The target is a bacterial DUF4326 domain-containing protein.

Target sequence: MTDAGRLAPAQGPVGVQLRRSAGWRMPPNTVKVARPSRWGNPFVVTPLRDARTCVALFESAMQGIWSPAISAHLPEALNGYREHHAWLARLGAHPLDAVRELRGFNLACFCPVGAPCHRDVLLRLAAA

Starting minibinder sequence: QSFSEEEKEAIKKELRRGREEYLRELEEQLRRQEGRNPRRAFQLRRGIEYVRSSFGNMIREVDQ

Folding the sequences together gives this model.
């Protein structure tokens, strides 16, 4: 399939899967958005919160429109707010301002390309 | 799916407390950067604006 390091004509930034295998190298023009980088999704999977929900929470947080209804359970909603607060303190900027730093870069995370991942949220928001 | 009135108040209390703590942290960072790093200070002021506005919206959304 298309490798982000392969020279392709006129394609916008793409998602890349980080690999830990020997010989794998980060493609050029690529930023790691997996934890523990400042771009990591602070909302972690739990028995009550699947990957799609974690990505939805991340997108809502990026846009400042989080709804508690996204959380299925009060303790999860409260943990989500705490995770969000800690992340915002590390970010130290308006999320939509900060995401502009990623414009034009491929974004890499350990999640397989096509799996639910905040990488896709960041790609969309950076390109806007 | 809505929360009970008791649960809503618990969420709002947590949101208000977290907002206050986060603003305090951002304002301290801003104080350290003001006069030293104008670009960073501007980013911090924008972050403070985000917290005030977005947390206000989130608190309102708890009530629907």
């Amino acid at each position: 399939m298309t490798d982000a390091g392969r020279l392709a004509p006129a394609q916008g930034p793409v998602g890349v899967q980080l690999r830990r295998s020997a010989g794998w190298r980060m493609p050029p023009n690529t930023v790691k958005v997996a934890r523990p980088s400042r771009w990591g999704n602070p909302f972690v999977v739990t028995p009550l919160r699947d990957a799609r929900t974690c990505v939805a929470l991340f997108e809502s947080a990026m846009q400042g429109i989080w709804s508690p209804a996204i959380s299925a359970h009060l303790p999860e909603a409260l943990n989500g707010y705490r995770e969000h607060h800690a992340w915002l303190a590390r970010l130290g900027a308006h999320p939509l301002d900060a995401v502009r730093e990623l414009r034009g870069f491929n974004l890499a995370c350990f999640c397989p390309v096509g799996a639910p991942c905040h990488r896709d949220v960041l790609l969309r928001l950076a390109a806007a | 799916q809505s929360f009970s009135e008791e649960e809503k108040e618990a969420i709002k209390k947590e949101l208000r407390r977290g907002r206050e703590e986060y603003l305090r942290e951002l304002e301290e960072q801003l104080r350290r950067q003001e006069g030293r790093n104008p670009r960073r200070a501007f980013q911090l002021r924008r972050g403070i604006e985000y917290v005030r506005s977005s947390f206000g919206n989130m608190i309102r959304e708890v009530d629907q």

All structures and binding changes here are computed by a model that judges predicted interfaces, and none is measured.

Q: True or false: the I11D+R40H variant would outperform the starting design in predicted binding.

A: False, it is predicted to underperform. Binder Ile11 in helix 1 becomes a charged aspartate, and Arg40 in helix 2 becomes a shorter, mostly neutral histidine. Neither design can be placed reliably on the target, so contacts cannot explain the loss. The starting design stays as the current lead.

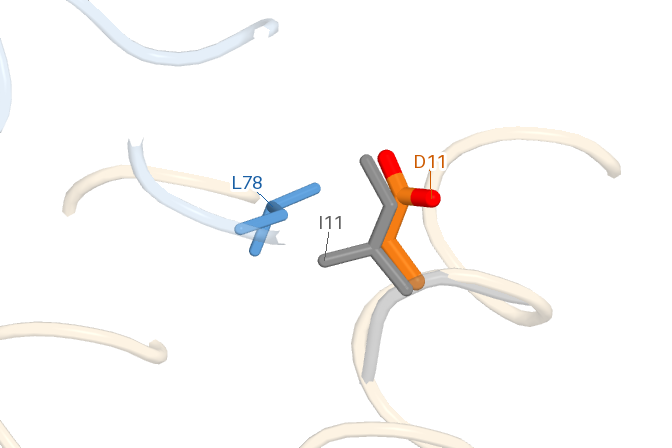
I11D near target Leu78, with the old binder laid onto the new pose, the old side chain in gray, the new one in orange and the target residue in blue. Each close-up shows one of several predicted models, with close polar atoms joined by dashes; some don't hold up in repeat predictions, and the text doesn't count them.

Q: How would you rate E7L+Y50L as a modification to the binder?

A: Most likely harmful to predicted binding. Leucines replace the binder's acidic Glu7 in helix 1 and aromatic Tyr50 in helix 2. The binding arrangement is uncertain both before and after, which leaves the cause open. Neither edit is kept.

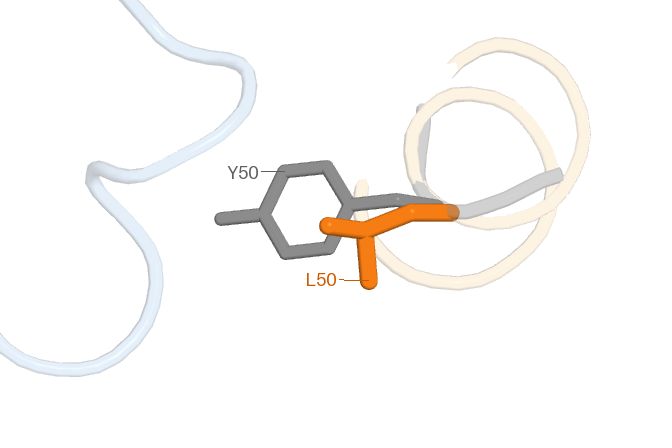
Y50L, with the old binder laid onto the new pose and no target residue near enough to draw.

Q: So if I introduce G47A, does predicted binding go down?

A: No, it goes up. With Gly47 in helix 2, the binder had no well-defined place on the target. Now it has one, with Ala47 resting against target Ala93. Alanine favors a helix more than glycine does, so the added methyl group may both steady the helix and supply a small nonpolar contact. G47A is carried forward in the current lead.

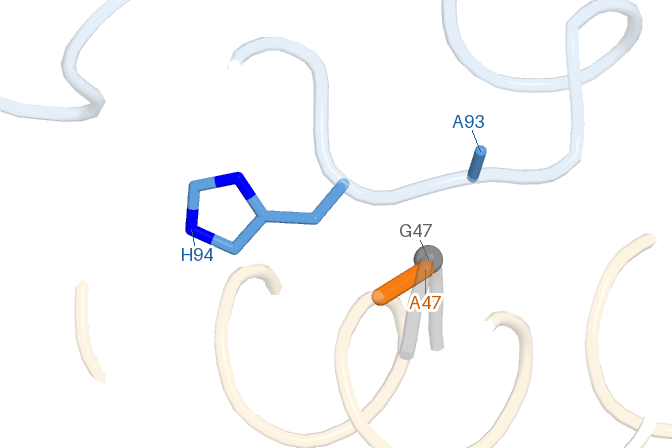
G47A beside target Ala93 and His94.

Q: How would binding shift if the binder took on L26Y+R40A?

A: It is predicted to weaken greatly. Binder Leu26 in helix 1 has no consistent target contact, while Arg40 hydrogen-bonds to the backbone of target Gly92. The variant has no dependable placement. Alanine's side chain cannot make that bond, and tyrosine may crowd position 26, but the two effects cannot be separated. Both edits are dropped.

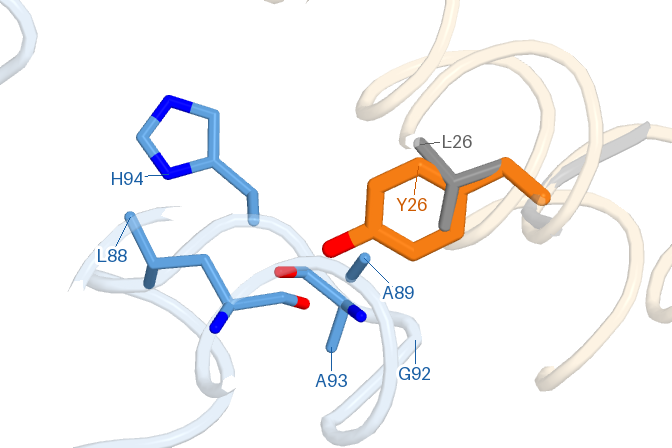
L26Y laid onto the earlier pose, near target Leu88, Ala89, Gly92, Ala93 and His94.

Q: Is it true, as my colleague thinks, that Q1N+Y50G is predicted to bind more poorly than the current lead?

A: Yes, far more poorly. Binder Gln1, at the chain's tip, makes no lasting contact. Binder Tyr50, however, hydrogen-bonds to the backbone of target Ala61 and lies against target Gly64, His94 and Pro95. Glycine removes that whole side chain and may loosen the helix, which plausibly explains why the variant loses its defined position. The current lead stands.

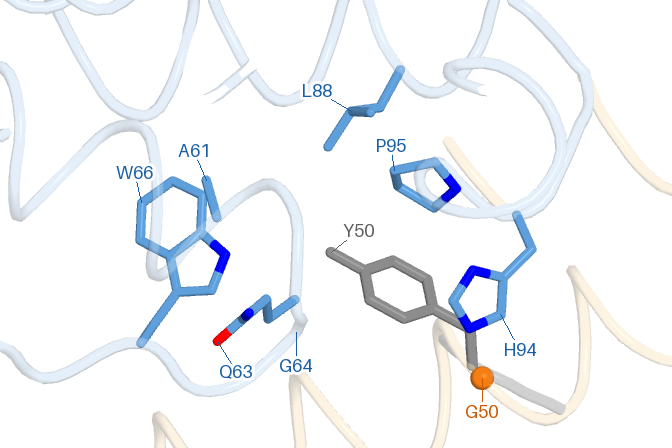
Y50G laid onto the earlier pose, among target residues including Ala61, Gly64, His94 and Pro95.

Q: Could you advise me whether F55N weakens or strengthens the binder's grip?

A: It weakens the predicted grip severely. Binder Phe55 in helix 2 leans on target His85, and with asparagine there the complex becomes uncertain. This edit stands alone, so the loss belongs to position 55, where a small polar amide probably cannot replace a broad aromatic surface. It is not kept.

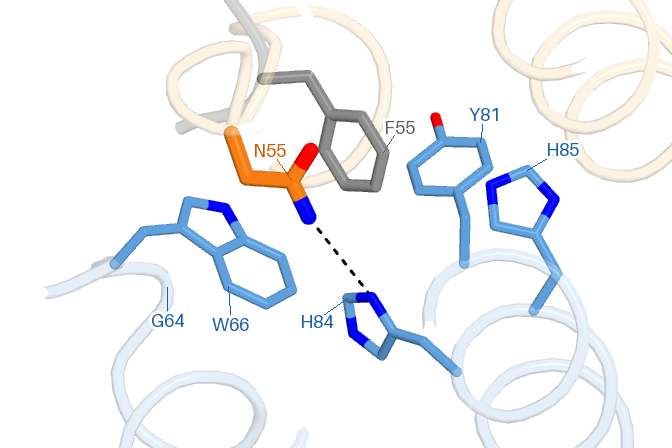
F55N with target Gly64, Trp66, Tyr81, His84 and His85.

Q: True or false: R46M+F55N would outperform the current lead.

A: False, it is predicted to fall far behind. Binder Arg46 in helix 2 lies along target His94 and Asp97 and forms a salt bridge with the aspartate, which neutral methionine cannot do. The binder also gives up the Phe55 ring beside target His85, and no clear interface remains. F55N alone is already very costly, so the share due to R46M is unknown. Both are discarded.

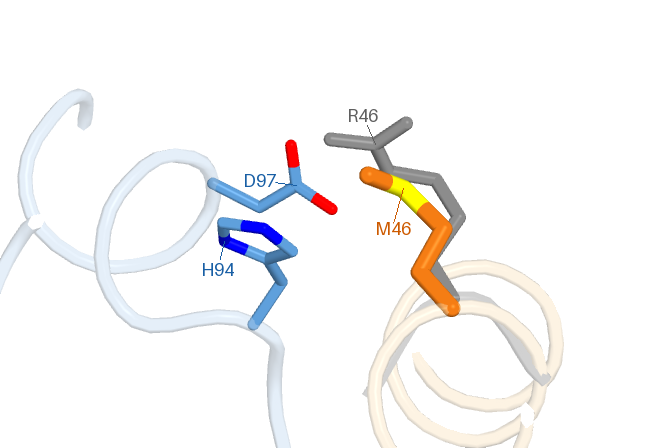
R46M laid onto the earlier pose, beside target His94 and Asp97.

Q: How would you rate A10G+Y50K?

A: Very harmful, according to the prediction. Binder Ala10 in helix 1 only grazes target Leu74 and Leu78, though glycine could destabilize that helix. Lysine puts a flexible, charged chain where the Tyr50 ring meets target Gly64, His94 and Pro95. Either change could account for the variant's uncertain placement, and neither is kept.

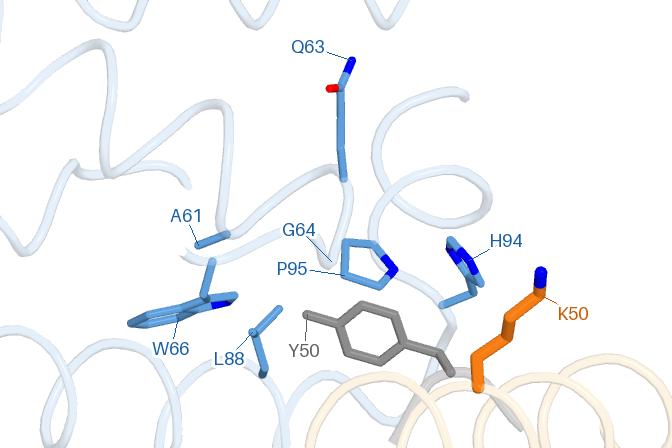
Y50K laid onto the earlier pose, among target residues including Gly64, Leu88, His94 and Pro95.

Q: If I introduce E7M+Y22F, does predicted binding go down?

A: Yes, it drops. In the binder's helix 1, Glu7 touches target Leu74, and Tyr22 sits against target Leu88 and Ala89. More hydrophobic side chains might seem suited to these nonpolar partners, yet the variant cannot be positioned reliably. The contacts do not explain this result, and the current lead is unchanged.

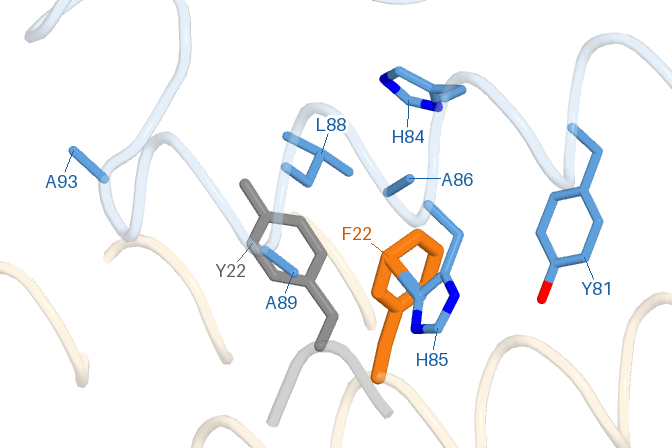
Y22F near target residues including His85, Leu88 and Ala89.

Q: How would binding shift with R46N?

A: It is expected to weaken. Asparagine is shorter than arginine and uncharged, so it cannot preserve the salt bridge to target Asp97 and may not reach target His94. The new contacts are uncertain, but this single edit suggests that length, positive charge or both matter at binder position 46. Arg46 stays.

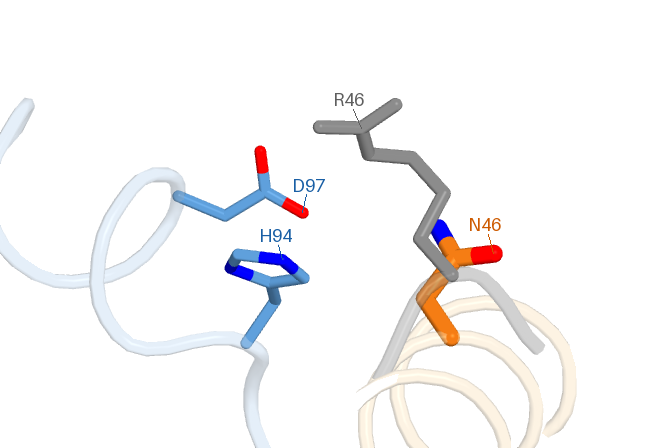
R46N beside target His94 and Asp97.

Q: My colleague expects E25Q+R46I to bind more poorly than the current lead. Is that the prediction?

A: Yes, and by a wide margin. Binder Glu25 in helix 1 only brushes target Ala89. Isoleucine at position 46 removes the charge that pairs with target Asp97, and its branched shape is less comfortable in a helix. That is a plausible reason the variant finds no settled position, although E25Q may contribute. Both edits are set aside.

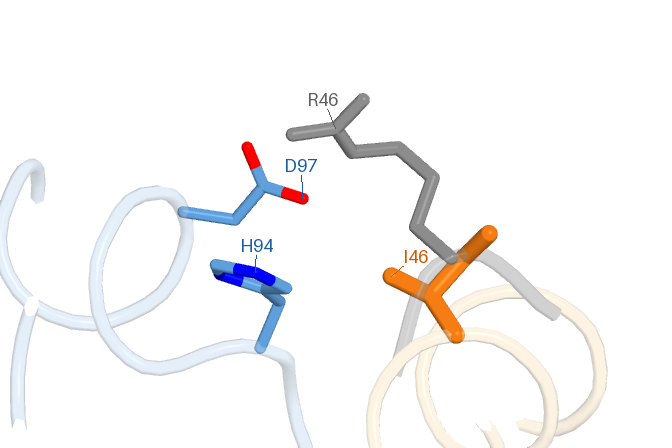
R46I beside target His94 and Asp97.

Q: Could you tell me whether E14K+A47R weakens or strengthens the grip?

A: It weakens the modelled grip sharply. Binder Glu14 in helix 1 contacts target Leu78 and Arg82, forming a salt bridge with the latter, so lysine would bring like charges together. Arginine at binder position 47 may also be too bulky for the spot beside target Ala93. With no reliable structure for the variant, either could be responsible. Neither is kept.

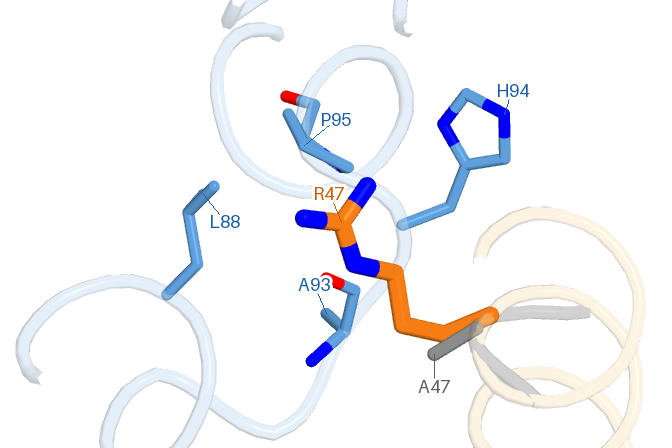
A47R laid onto the earlier pose, near target Leu88, Ala93, His94 and Pro95.

Q: True or false: L15Q+A47D would outperform the current lead.

A: False, its predicted binding is weaker. Binder Leu15 in helix 1 skims target His85, and Ala47 meets target Ala93. Both become polar, and the interface is no longer well defined. Aspartate may be costly to bury there, particularly with target Asp97 nearby, but its effect is not isolated. The current lead holds.

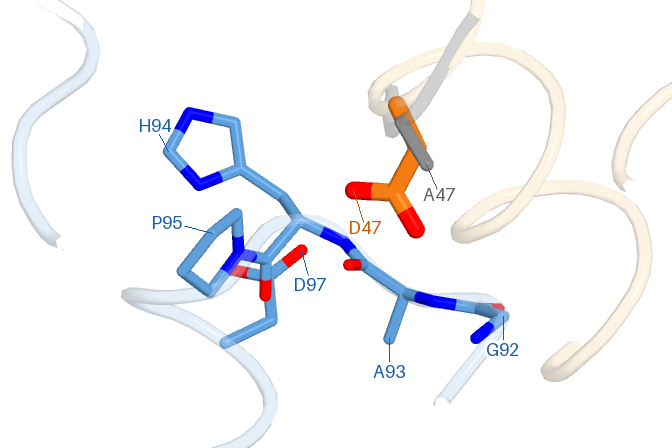
A47D laid onto the earlier pose, near target Gly92, Ala93, His94, Pro95 and Asp97.

Q: How does A47Q+Y50N rate as a modification?

A: Most likely very harmful to predicted binding. Glutamine enlarges the small binder residue facing target Ala93, while asparagine shrinks the large one facing target Gly64, His94 and Pro95. No trustworthy contacts emerge. Both edits may spoil the fit of helix 2 against these target residues, and both are dropped.

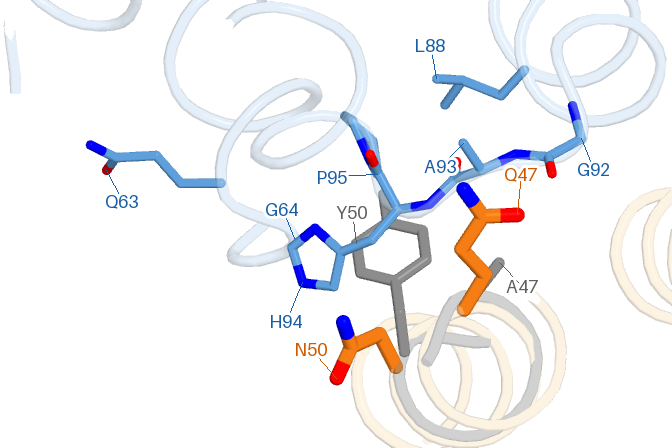
Y50N and A47Q laid onto the earlier pose, near target residues including Gly64, Ala93, His94 and Pro95.

Q: Is my colleague right to expect poorer binding from Q1I+Q43Y than from the current lead?

A: Yes, the computed binding is much poorer. Neither binder Gln1 nor Gln43 in helix 2 touches the target consistently, yet the variant loses its clear placement. The contacts offer no explanation, a reminder that positions outside the interface are not automatically free to change. Neither edit is kept.

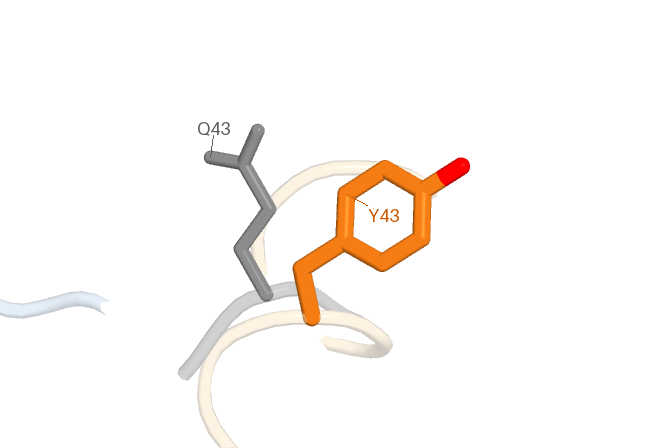
Q43Y laid onto the earlier pose, with no target residue near enough to draw.

Q: Would Y50F+F55Y shift binding, and which way?

A: It is predicted to strengthen it. Lacking a hydroxyl, binder Phe50 gives up the hydrogen bond to target Ala61, but it keeps target Gly64, His94 and Pro95 as neighbors and adds Gln63 and Leu88. Binder Tyr55 rests on target His85 as Phe55 did. Elsewhere, binder Met58 gains contact with target Ile65, and binder Val62 loses target Pro68. The ring at position 50 seems to matter more than the hydrogen bond, though neither edit can take sole credit. Both join G47A in the current lead.

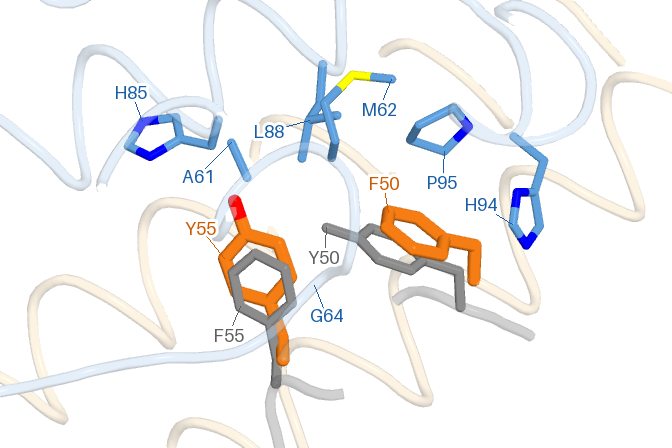
Y50F and F55Y with target residues including Ala61, Gly64, His85, Leu88, His94 and Pro95.

Q: My colleague thinks R40Q+F50W would bind more poorly than the current lead. What is your opinion?

A: The prediction agrees, and the loss is large. Glutamine may be too short to preserve binder Arg40's bond to the backbone of target Gly92. Tryptophan may overfill the space that binder Phe50 occupies among target Gly64, Leu88, His94 and Pro95. The variant's position is too uncertain to tell these explanations apart, and both edits are rejected.

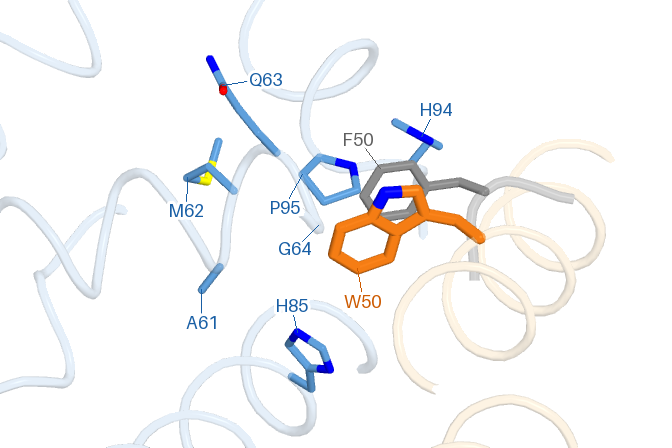
F50W among target residues including Gln63, Gly64, His94 and Pro95.

Q: Could you advise me whether I11L+Y22I weakens or strengthens the grip?

A: It strengthens the predicted grip greatly. Binder Leu11 keeps isoleucine's contacts with target Leu74 and Leu78 and also reaches Pro68. Binder Tyr22 touches only target Ala89 in the current lead, whereas Ile22 meets His85, Leu88 and Ala89. Binder Phe3 also gains target His73 and Ala77, and binder Leu15 gains target Pro68. In exchange, binder Arg40 loses its bond to target Gly92, and binder Tyr55 no longer lies against target His85, though it hydrogen-bonds to it. The two aliphatic side chains may let helix 1 settle more closely onto a largely nonpolar surface, but their separate shares are unknown. Both are kept.

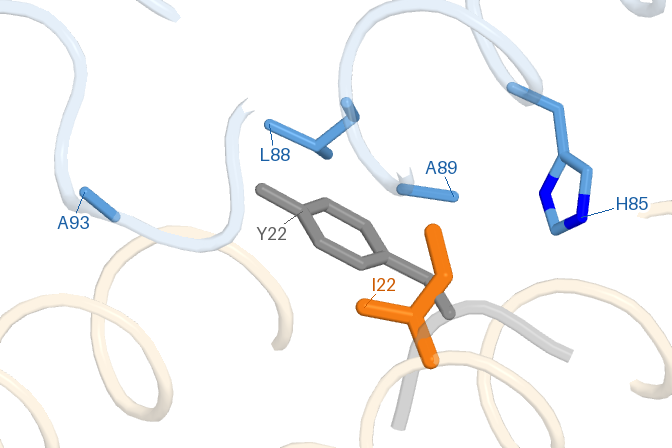
Y22I with target His85, Leu88, Ala89 and Ala93.

The best design overall carries I11L+Y22I+G47A+Y50F+F55Y. It has a confidently modelled interface and is predicted to bind far better than the starting design.

Final sequence: QSFSEEEKEALKKELRRGREEILRELEEQLRRQEGRNPRRAFQLRRAIEFVRSSYGNMIREVDQ

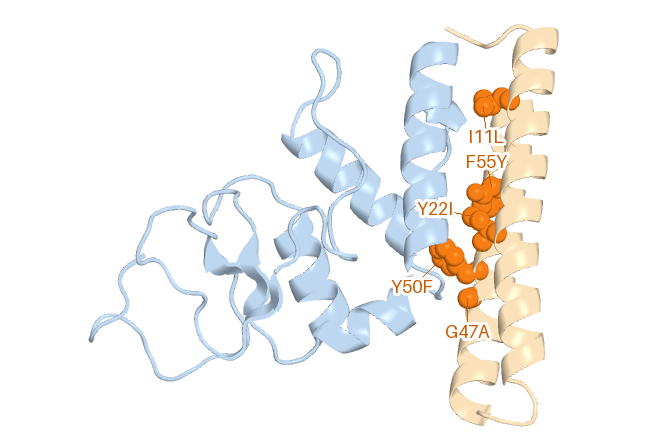
The whole final complex, with the target in pale blue, the binder in pale orange and the side chains that differ from the start as orange spheres.

Against this target, the predictions favor a binder whose helix 1 presents a hydrophobic face. Binder Phe3, Leu11 and Leu15 together cover the patch around target Pro68, Leu74 and Leu78, while binder Ile22 meets target His85, Leu88 and Ala89. Leucine at 11 and isoleucine at 22 are favored as a pair. Binder Glu14 and Glu21 add hydrogen bonds to target Tyr81 and His85, respectively.

On helix 2, they favor a long, positive arginine at 46 for target Asp97 and a small alanine at 47 against target Ala93. They also favor two aromatic rings: phenylalanine at 50 among target Gly64, Leu88, His94 and Pro95, and tyrosine at 55 beside target Tyr81 and His85.

The clearest things to avoid in the binder, each isolated by a single edit, are glycine at 47 and asparagine at 46 or 55. With less certainty, because the edits come in pairs, the predictions also disfavor large or charged residues at 47, nonaromatic residues or tryptophan at 50, and a reversed charge at 14.